The target is a bacterial PemK-like protein, or possibly one domain of it, and the binder is a nanobody (VHH) of 119 residues.

Target sequence: MTPGSVFFDTNFSFHDGESGEKLFVVLGWDSGVAIVAKTTSRQHGRGTTFGCQPNDRLHNFYLPQHSCYFKKCTWVCLNEFYELNANEVLQKRFSGIISPVCNLTSDILKKLQLCALESLDISGRHENIIESSLV

Starting nanobody sequence: EVQLVESGGGVVQPGGSLRLSCAASGFPFSMLNLYWYRQAAGIERELIASIDNNGFIYYVDSVKGRFTISRDNSENTMYLQMNSLRAEDTGLYYCATNEFDTDSMKKVWGQGTLVTVSS

A model of the two together, with the target as the first chain:
């Protein structure tokens, strides 16, 4: 699993304690730890300029329809970050919980990573992990 | 829209071999996670083997060592090599793939190809 990987998780545990199905994008990888962000197809105040959204309090990154696997307009939510370790990912792949979907192009990935590094919600730890895997 | 077409089914004696093919179209093949299911009469479809778009392979115990799944991205085709066939392997064999959206997953199925193992 590398930066720019898009994967589907059928039983992900969110910060609010709920579990569910969701597409994720890998933003960074360092020493067996991946930083990932969830996606949404709900616009709800989100802009549609390709890439990092100016003046968006939720700090979304817009991916237009068909930019990878996405059949709908998709936003990467850069106000909330998750860590996954290599063992967790491997276990979920063996059990079928994680399914690979596609990979973002290096151009899109670079823009996405730079956008994530501008987030007011990113921790120093997550920032370092993303910076170490910048394309 | 992803479309899947199975072929290679037929009648074979116990201990025999068959090679099934699943041709895919309507979506980049290298991105597909691919599955073989089988359905015996009166039973629900069961997963028997899978190969994901990274080449990660899974088999259920009942076919492990006898069946081999593979894919050829240049031919947009997945294969199932079935060796040492038994009467219990008789059934309709389906290939399948996943369609993903932001918060959902759905299986897409082929029409199936019939395998009959009888003396």
């Amino acid at each position: 699993m590398t930066p720019g990987s898009v994967f589907f998780d059928t039983n992900f545990s969110f910060h609010d304690g709920e579990s569910g199905e969701k597409l994720f994008v890998v933003l960074g990888w360092d020493s067996g730890v991946a930083i990932v962000a969830k996606t949404t197809s709900r616009q709800h105040g989100r802009g549609t300029t390709f890439g990092c959204q100016p003046n968006d309090r939720l700090h979304n990154f817009y991916l237009p329809q068909h930019s990878c696997y996405f059949k709908k307009c998709t936003w990467v939510c850069l106000n909330e970050f998750y860590e996954l370790n290599a063992n967790e990912v491997l276990q979920k792949r063996f059990s079928g919980i994680i399914s690979p979907v596609c990979n973002l192009t290096s151009d899109i990935l670079k823009k996405l990573q730079l956008c994530a590094l501008e987030s007011l919600d990113i921790s120093g730890r997550h920032e370092n992990i993303i910076e170490s895997s910048l394309v | 829209e992803v479309q899947l077409v199975e072929s290679g089914g037929g009648v074979v004696q116990p201990g025999g071999s068959l090679r099934l093919s699943c041709a895919a179209s309507g979506f980049p093949f290298s991105m597909l996670n691919l599955y073989w299911y089988r359905q015996a009469a009166g039973i629900e479809r069961e997963l028997i083997a899978s190969i994901d778009n990274n080449g990660f392979i899974y088999y259920v115990d009942s076919v492990k060592g006898r069946f081999t799944i593979s894919r050829d991205n240049s031919e947009n085709t997945m294969y199932l090599q079935m060796n040492s066939l038994r009467a219990e392997d008789t059934g309709l064999y389906y290939c399948a793939t996943n369609e993903f959206d932001t918060d959902s997953m759905k299986k897409v199925w082929g029409q199936g190809t019939l395998v009959t193992v009888s003396s």

Numbering runs sequentially along each chain and follows no antibody scheme. The site on the target combines strand residues (including Phe8, Leu23, Thr39, Thr40 and Ser99 to Cys102), loop residues (including Glu21, Ser41, Tyr69 and Lys71) and a helix bearing Arg93 and Phe94.

All structures and outcomes here come from computational prediction, and none is a laboratory measurement. Each candidate in this ranked series is made from, and compared with, the template: the best design so far, initially the starting nanobody.

## Candidate 1: positions 27 and 104

The pair p.Phe27Trp/p.Ser104Arg is disfavored by the calculation. In the template, Phe27 of CDR1 rests against target Tyr69, while Ser104 of CDR3 only grazes target Phe8. Both replacements are larger, but the candidate cannot be placed reliably on the target, so neither can be singled out.

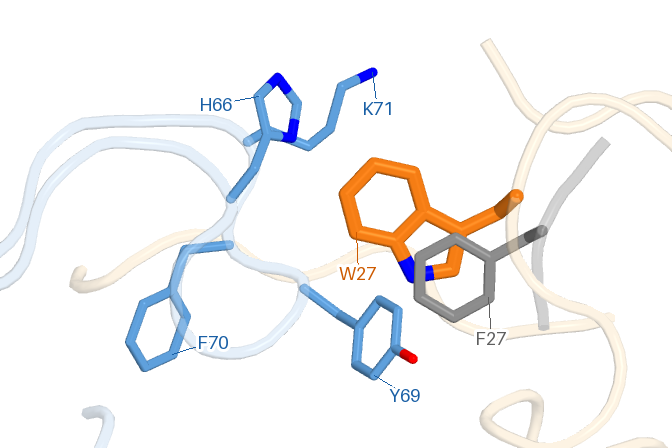
Binder p.Phe27Trp near target Tyr69 and Lys71, with the old side chain gray, the new one orange and target residues blue. In every panel, a dashed line is a polar contact in that particular model; the discussion ignores those that don't recur across predictions.

## Candidate 2: positions 27 and 98

The calculation disfavors p.Phe27Trp/p.Asn98Tyr. Binder Asn98 lies at the fringe of target Tyr69 and Ser99, and no dependable pose shows where a tyrosine would go. Tryptophan at 27 is common to both candidates so far, which casts suspicion on it without isolating its effect.

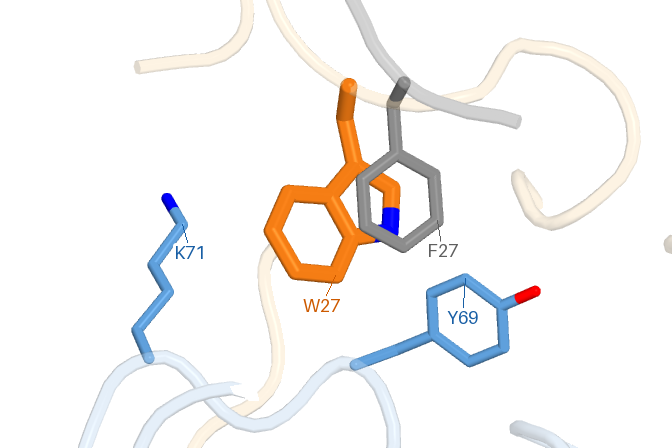
Binder p.Phe27Trp beside target Tyr69 and Lys71.

## Candidate 3: positions 52 and 105

With p.Asp52Leu/p.Met105Pro, the design is disfavored. Asp52 of CDR2 forms a salt bridge with target Arg93 and touches Pro100, while Met105 of CDR3 lies against target Phe8. The new complex is uncertain, but leucine cannot pair with a charge and proline restricts the backbone, so either could be costly.

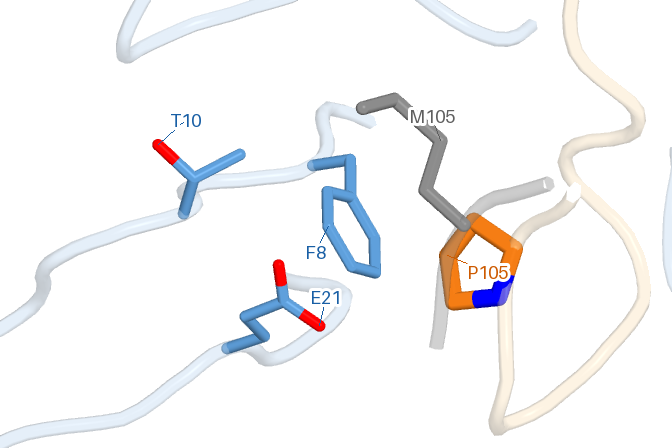
Binder p.Met105Pro laid onto the template's pose, near target Phe8, Thr10 and Glu21.

## Candidate 4: position 101

The single substitution p.Asp101Tyr is strongly favored and enters the template. Asp101 of CDR3 makes a salt bridge with target Lys72, whereas tyrosine packs against both Lys71 and Lys72. Next door, binder Thr102 gains hydrogen bonds to the backbone and side chain of target Ser41. Lysine has a long hydrocarbon stem, and a ring laid along it may seat the loop better than the charge pair does.

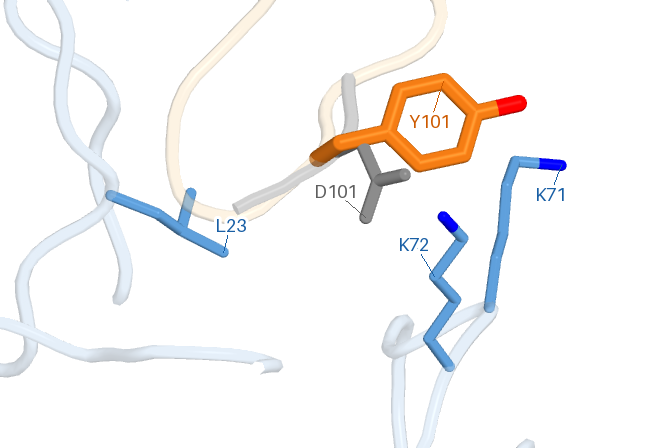
Binder p.Asp101Tyr with target Leu23, Lys71 and Lys72.

## Candidate 5: positions 56 and 100

The combination p.Phe56Tyr/p.Phe100Asn is strongly disfavored. Phe56 of CDR2 leans on target Arg93 and Phe94. Phe100 of CDR3 sits among target Phe8, Tyr69, Ser99 and Val101, its backbone hydrogen-bonded to Tyr69. No trustworthy pose emerges for the candidate, though a small, polar asparagine would plausibly fill that largely hydrophobic space poorly.

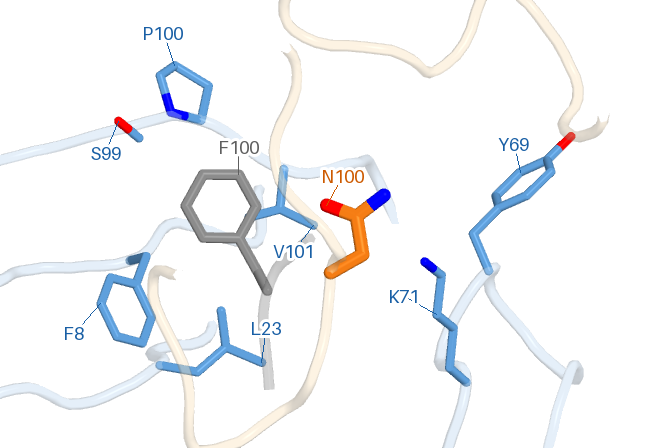
Binder p.Phe100Asn among target Phe8, Tyr69, Ser99 and Val101.

## Candidate 6: position 99

On its own, p.Glu99Asp is heavily disfavored by the calculation. Glu99 of CDR3 lies against target Lys71 and forms a salt bridge with it. Aspartate keeps the charge but is one methylene shorter, so reach or loop shape may matter here. The variant's placement is too uncertain to tell which.

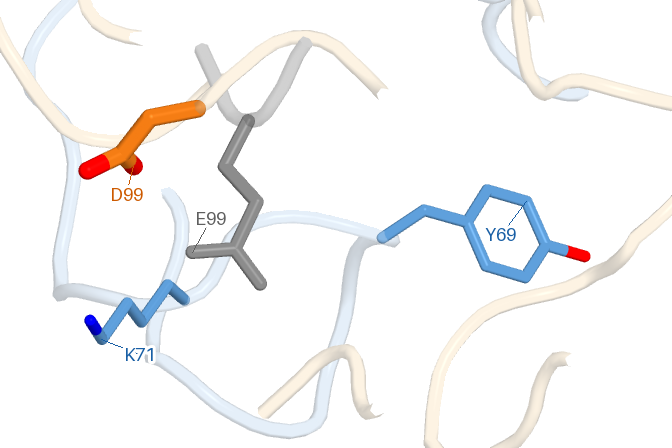
Binder p.Glu99Asp next to target Tyr69 and Lys71.

## Candidate 7: positions 102 and 103

The calculation strongly disfavors p.Thr102Tyr/p.Asp103Glu. Binder Thr102 fits closely against target Thr39, Thr40 and Ser41, hydrogen-bonding to Ser41 and, backbone to backbone, to Leu23. Binder Asp103 merely brushes target Phe8, Glu21 and Lys22. Tyrosine may be too bulky for the threonine's niche, although there is no reliable complex to confirm it.

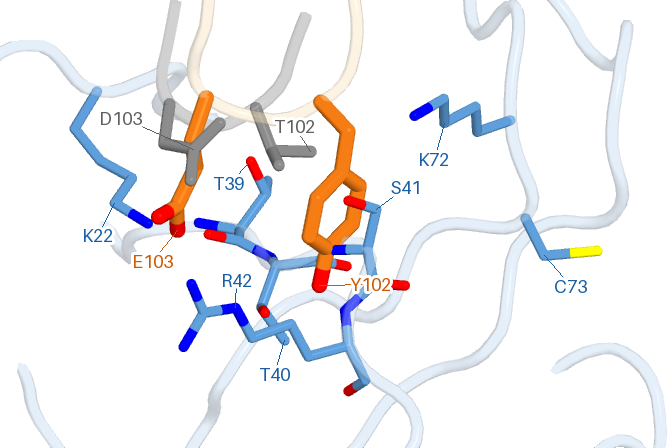
Binder p.Thr102Tyr/p.Asp103Glu overlaid on the template's pose, with target Lys22, Thr39, Thr40 and Ser41.

## Candidate 8: positions 100 and 105

Together, p.Phe100Tyr/p.Met105Tyr are favored, and both are carried forward. Binder Tyr100 retains the phenylalanine's contacts and adds a hydrogen bond to target Ser99. Binder Tyr105 still meets target Phe8 and now extends to Glu21. Each substitution preserves existing packing while adding something, so the gain could come from either or both.

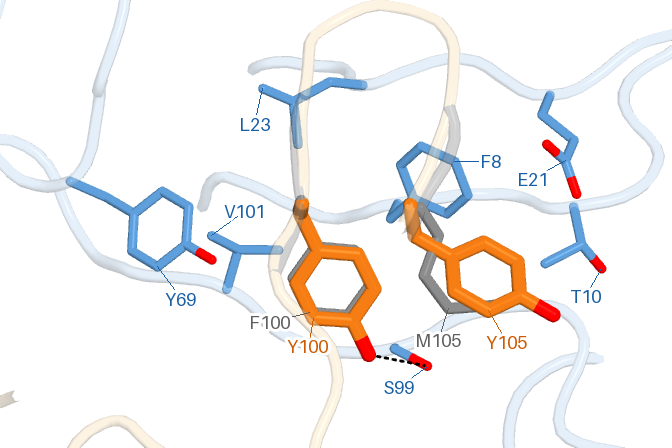
Binder p.Phe100Tyr/p.Met105Tyr with target Phe8, Glu21, Tyr69, Ser99 and Val101.

## Candidate 9: positions 99 and 105

Introducing p.Glu99Gln/p.Tyr105His leaves the design strongly disfavored. Neutral glutamine cannot reproduce the salt bridge from binder Glu99 to target Lys71, and histidine offers target Phe8 and Glu21 a smaller ring than tyrosine does. Both explanations are inferences, since the prediction does not settle on a pose.

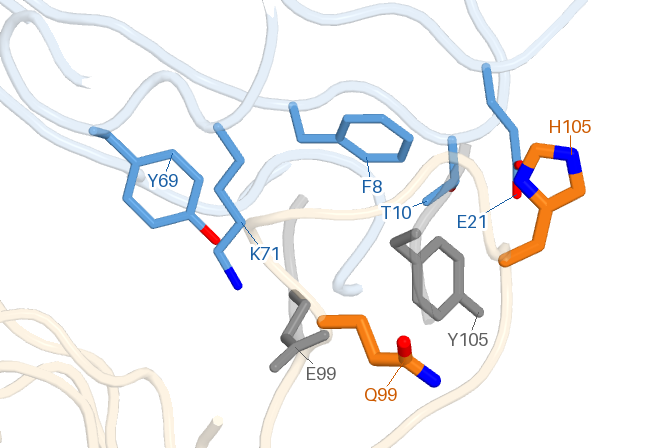
Binder p.Glu99Gln/p.Tyr105His laid onto the template's pose, near target Phe8, Glu21 and Lys71.

## Candidate 10: positions 52 and 100

The pair p.Asp52Tyr/p.Tyr100Arg is disfavored by a wide margin. It removes the binder's acidic partner for target Arg93 and puts a positive charge in place of the ring nestled among target Phe8, Tyr69 and Val101. Either could undermine the interface, but the new contacts cannot be read with confidence.

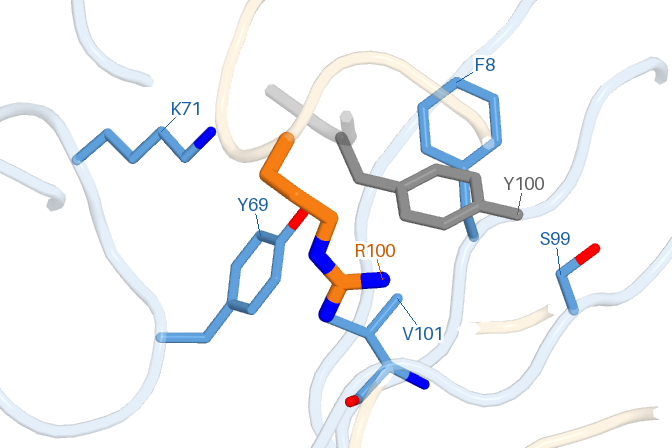
Binder p.Tyr100Arg superimposed on the template's pose, among target Phe8, Tyr69, Ser99 and Val101.

## Candidate 11: position 100

Made alone, p.Tyr100Leu is strongly disfavored. Leucine still touches target Phe8, Tyr69 and Val101 and keeps the backbone hydrogen bond to Tyr69, but it loses Ser99 entirely. The pose shifts: binder Asn54 leaves target Pro100, binder Phe56 leaves target Phe94, and binder Thr102 loses its bond to the backbone of target Ser41. Hydrophobicity alone seems insufficient, and a flat ring here may help position the whole nanobody.

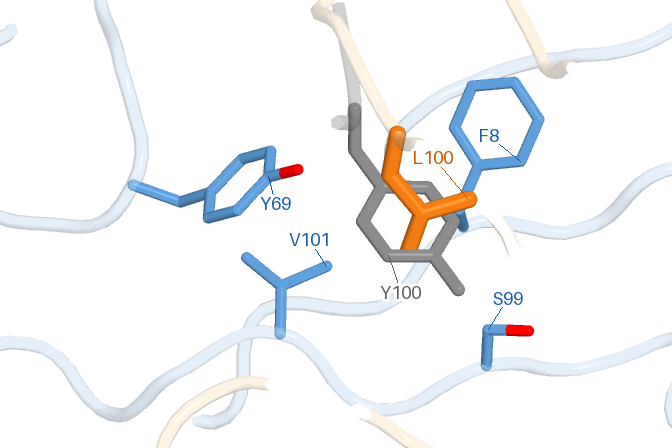
Binder p.Tyr100Leu with target Phe8, Tyr69, Ser99 and Val101.

## Candidate 12: positions 52 and 58

In CDR2, p.Asp52Pro/p.Tyr58His is disfavored. Proline stays against target Pro100 but gives up the salt bridge to Arg93. Where binder Tyr58 has no stable contact, histidine touches target Phe94 and hydrogen-bonds to its backbone. Binder Phe56 also reaches target Leu90, and binder Asn54 trades target Pro100 for a bond from its own backbone to Arg93. These additions apparently fail to offset the lost charge pair or the proline's rigidity.

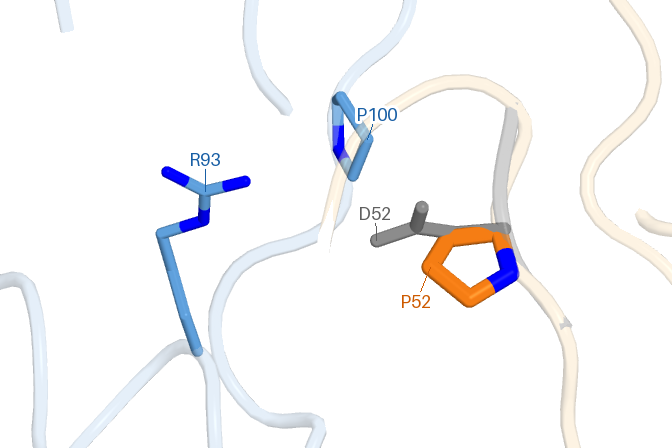
Binder p.Asp52Pro beside target Arg93 and Pro100.

## Candidate 13: positions 53 and 105

The calculation disfavors p.Asn53Val/p.Tyr105Trp. Valine preserves the contact of binder Asn53 with target Pro100 but loses its hydrogen bond to the Val101 backbone. Tryptophan remains on target Phe8 and hydrogen-bonds to Glu21. Binder Asn54 and Phe56 lose target Pro100 and Phe94, respectively, suggesting a loosened CDR2, though the two substitutions are not tested separately.

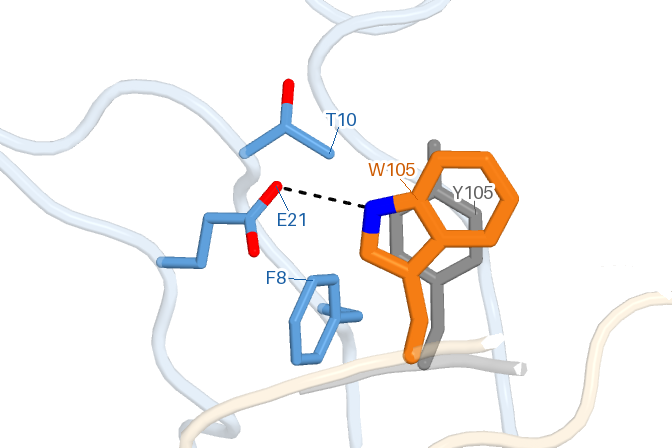
Binder p.Tyr105Trp near target Phe8, Thr10 and Glu21.

## Candidate 14: positions 33 and 105

With p.Asn33Arg/p.Tyr105Ala, the design is heavily disfavored. Asn33 of CDR1 hydrogen-bonds to the backbone of target Pro100, whereas arginine finds no lasting partner. Alanine keeps target Phe8 but falls short of Glu21. Binder Asp52 and Asn54 also come off target Pro100, and binder Asn53 loses its bond to Val101, so Asn33 may help hold CDR2 against this strand.

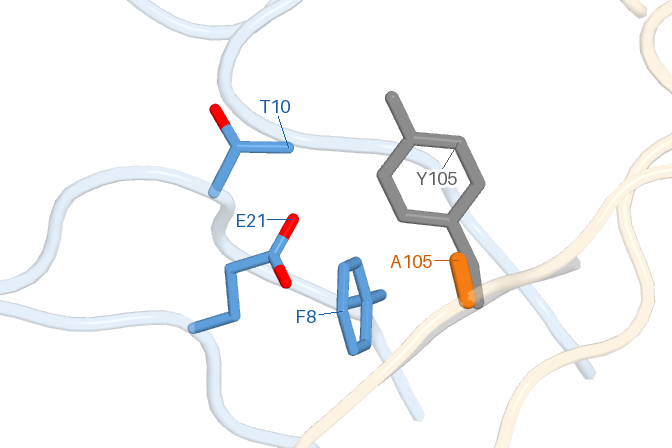
Binder p.Tyr105Ala with target Phe8, Thr10 and Glu21.

## Candidate 15: positions 33 and 56

The combination p.Asn33Ser/p.Phe56Ile is strongly disfavored. Serine loses the bond to target Pro100, and isoleucine only skims target Arg93 where phenylalanine meets Phe94. Binder Asp52 and Asn54 again leave Pro100, and binder Tyr100 loses its backbone bond to target Tyr69. Both a longer and a shorter residue at 33 thus miss the strand, hinting that asparagine's length matters, although each comes with a second substitution.

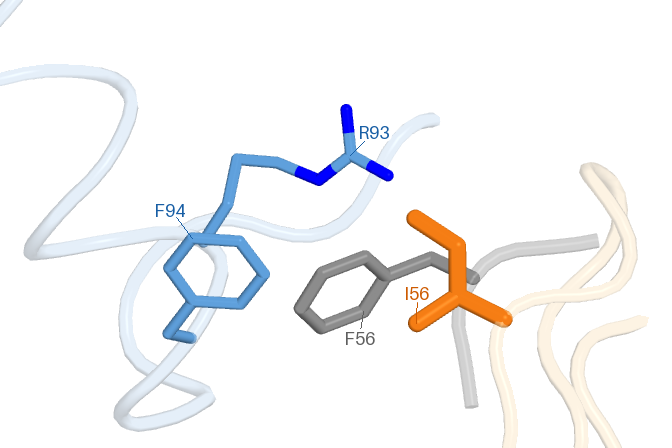
Binder p.Phe56Ile beside target Arg93 and Phe94.

## Candidate 16: position 56

By itself, p.Phe56Tyr is neither favored nor disfavored to any clear degree, and the template keeps phenylalanine. Either ring lies against target Phe94, and the hydroxyl adds no contact. This points to p.Phe100Asn as the likelier liability in candidate 5, although the template there is different.

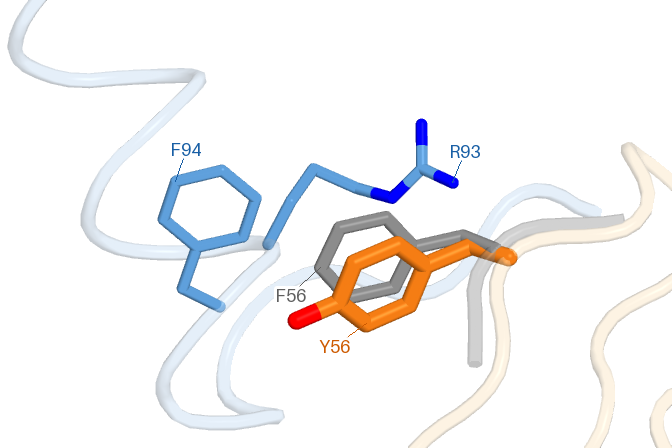
Binder p.Phe56Tyr with target Arg93 and Phe94.

## Candidate 17: positions 54 and 58

The pair p.Asn54Asp/p.Tyr58Ala is favored by the calculation and joins the template. Binder position 54 exchanges packing against target Pro100 for a salt bridge with Arg93, while neither residue at 58 holds a steady contact. The added charge pair is a plausible source of the gain, but it is not isolated. Binder Glu99 loses its salt bridge to target Lys71, so that bridge alone may not explain the earlier sensitivity of position 99.

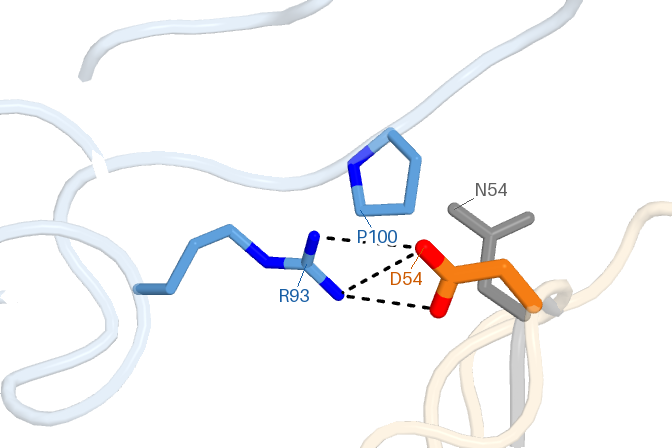
Binder p.Asn54Asp near target Arg93 and Pro100.

## The resulting design

Candidate 17 ranks best overall, carrying p.Asn54Asp/p.Tyr58Ala/p.Phe100Tyr/p.Asp101Tyr/p.Met105Tyr. It is strongly favored over the start, and its interface is predicted with confidence.

Final nanobody sequence: EVQLVESGGGVVQPGGSLRLSCAASGFPFSMLNLYWYRQAAGIERELIASIDNDGFIAYVDSVKGRFTISRDNSENTMYLQMNSLRAEDTGLYYCATNEYYTDSYKKVWGQGTLVTVSS

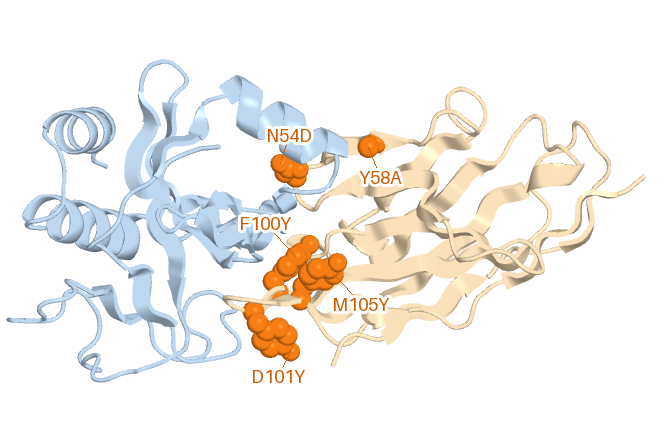
The whole final complex, with the target pale blue, the binder pale orange and side chains that differ from the start as orange spheres.

## What the target asks of a binder

In CDR3, the predictions favor aromatic rings around a small polar anchor. Binder Tyr100 packs against target Phe8 and Val101 while bonding to Ser99, binder Tyr101 lies on target Lys71, and binder Tyr105 spans target Phe8 and Glu21. Among them, Thr102 hydrogen-bonds to target Leu23 and Ser41.

In CDR1 and CDR2, they favor asparagines at 33 and 53 for the backbone of target Pro100 and Val101, aspartates at 52 and 54 for target Arg93, and phenylalanine or tyrosine at 56 for target Phe94. Binder Phe27 stays on target Tyr69, and position 58 needs no large side chain.

The clearest things to avoid, each tested alone, are leucine in place of the ring at binder position 100 and aspartate at 99, although the contacts do not fully explain the latter. On the weaker evidence of paired substitutions, the predictions also disfavor enlarging binder residues 27 or 102, removing the charge at 52, and replacing the asparagines that bond to the target's backbone.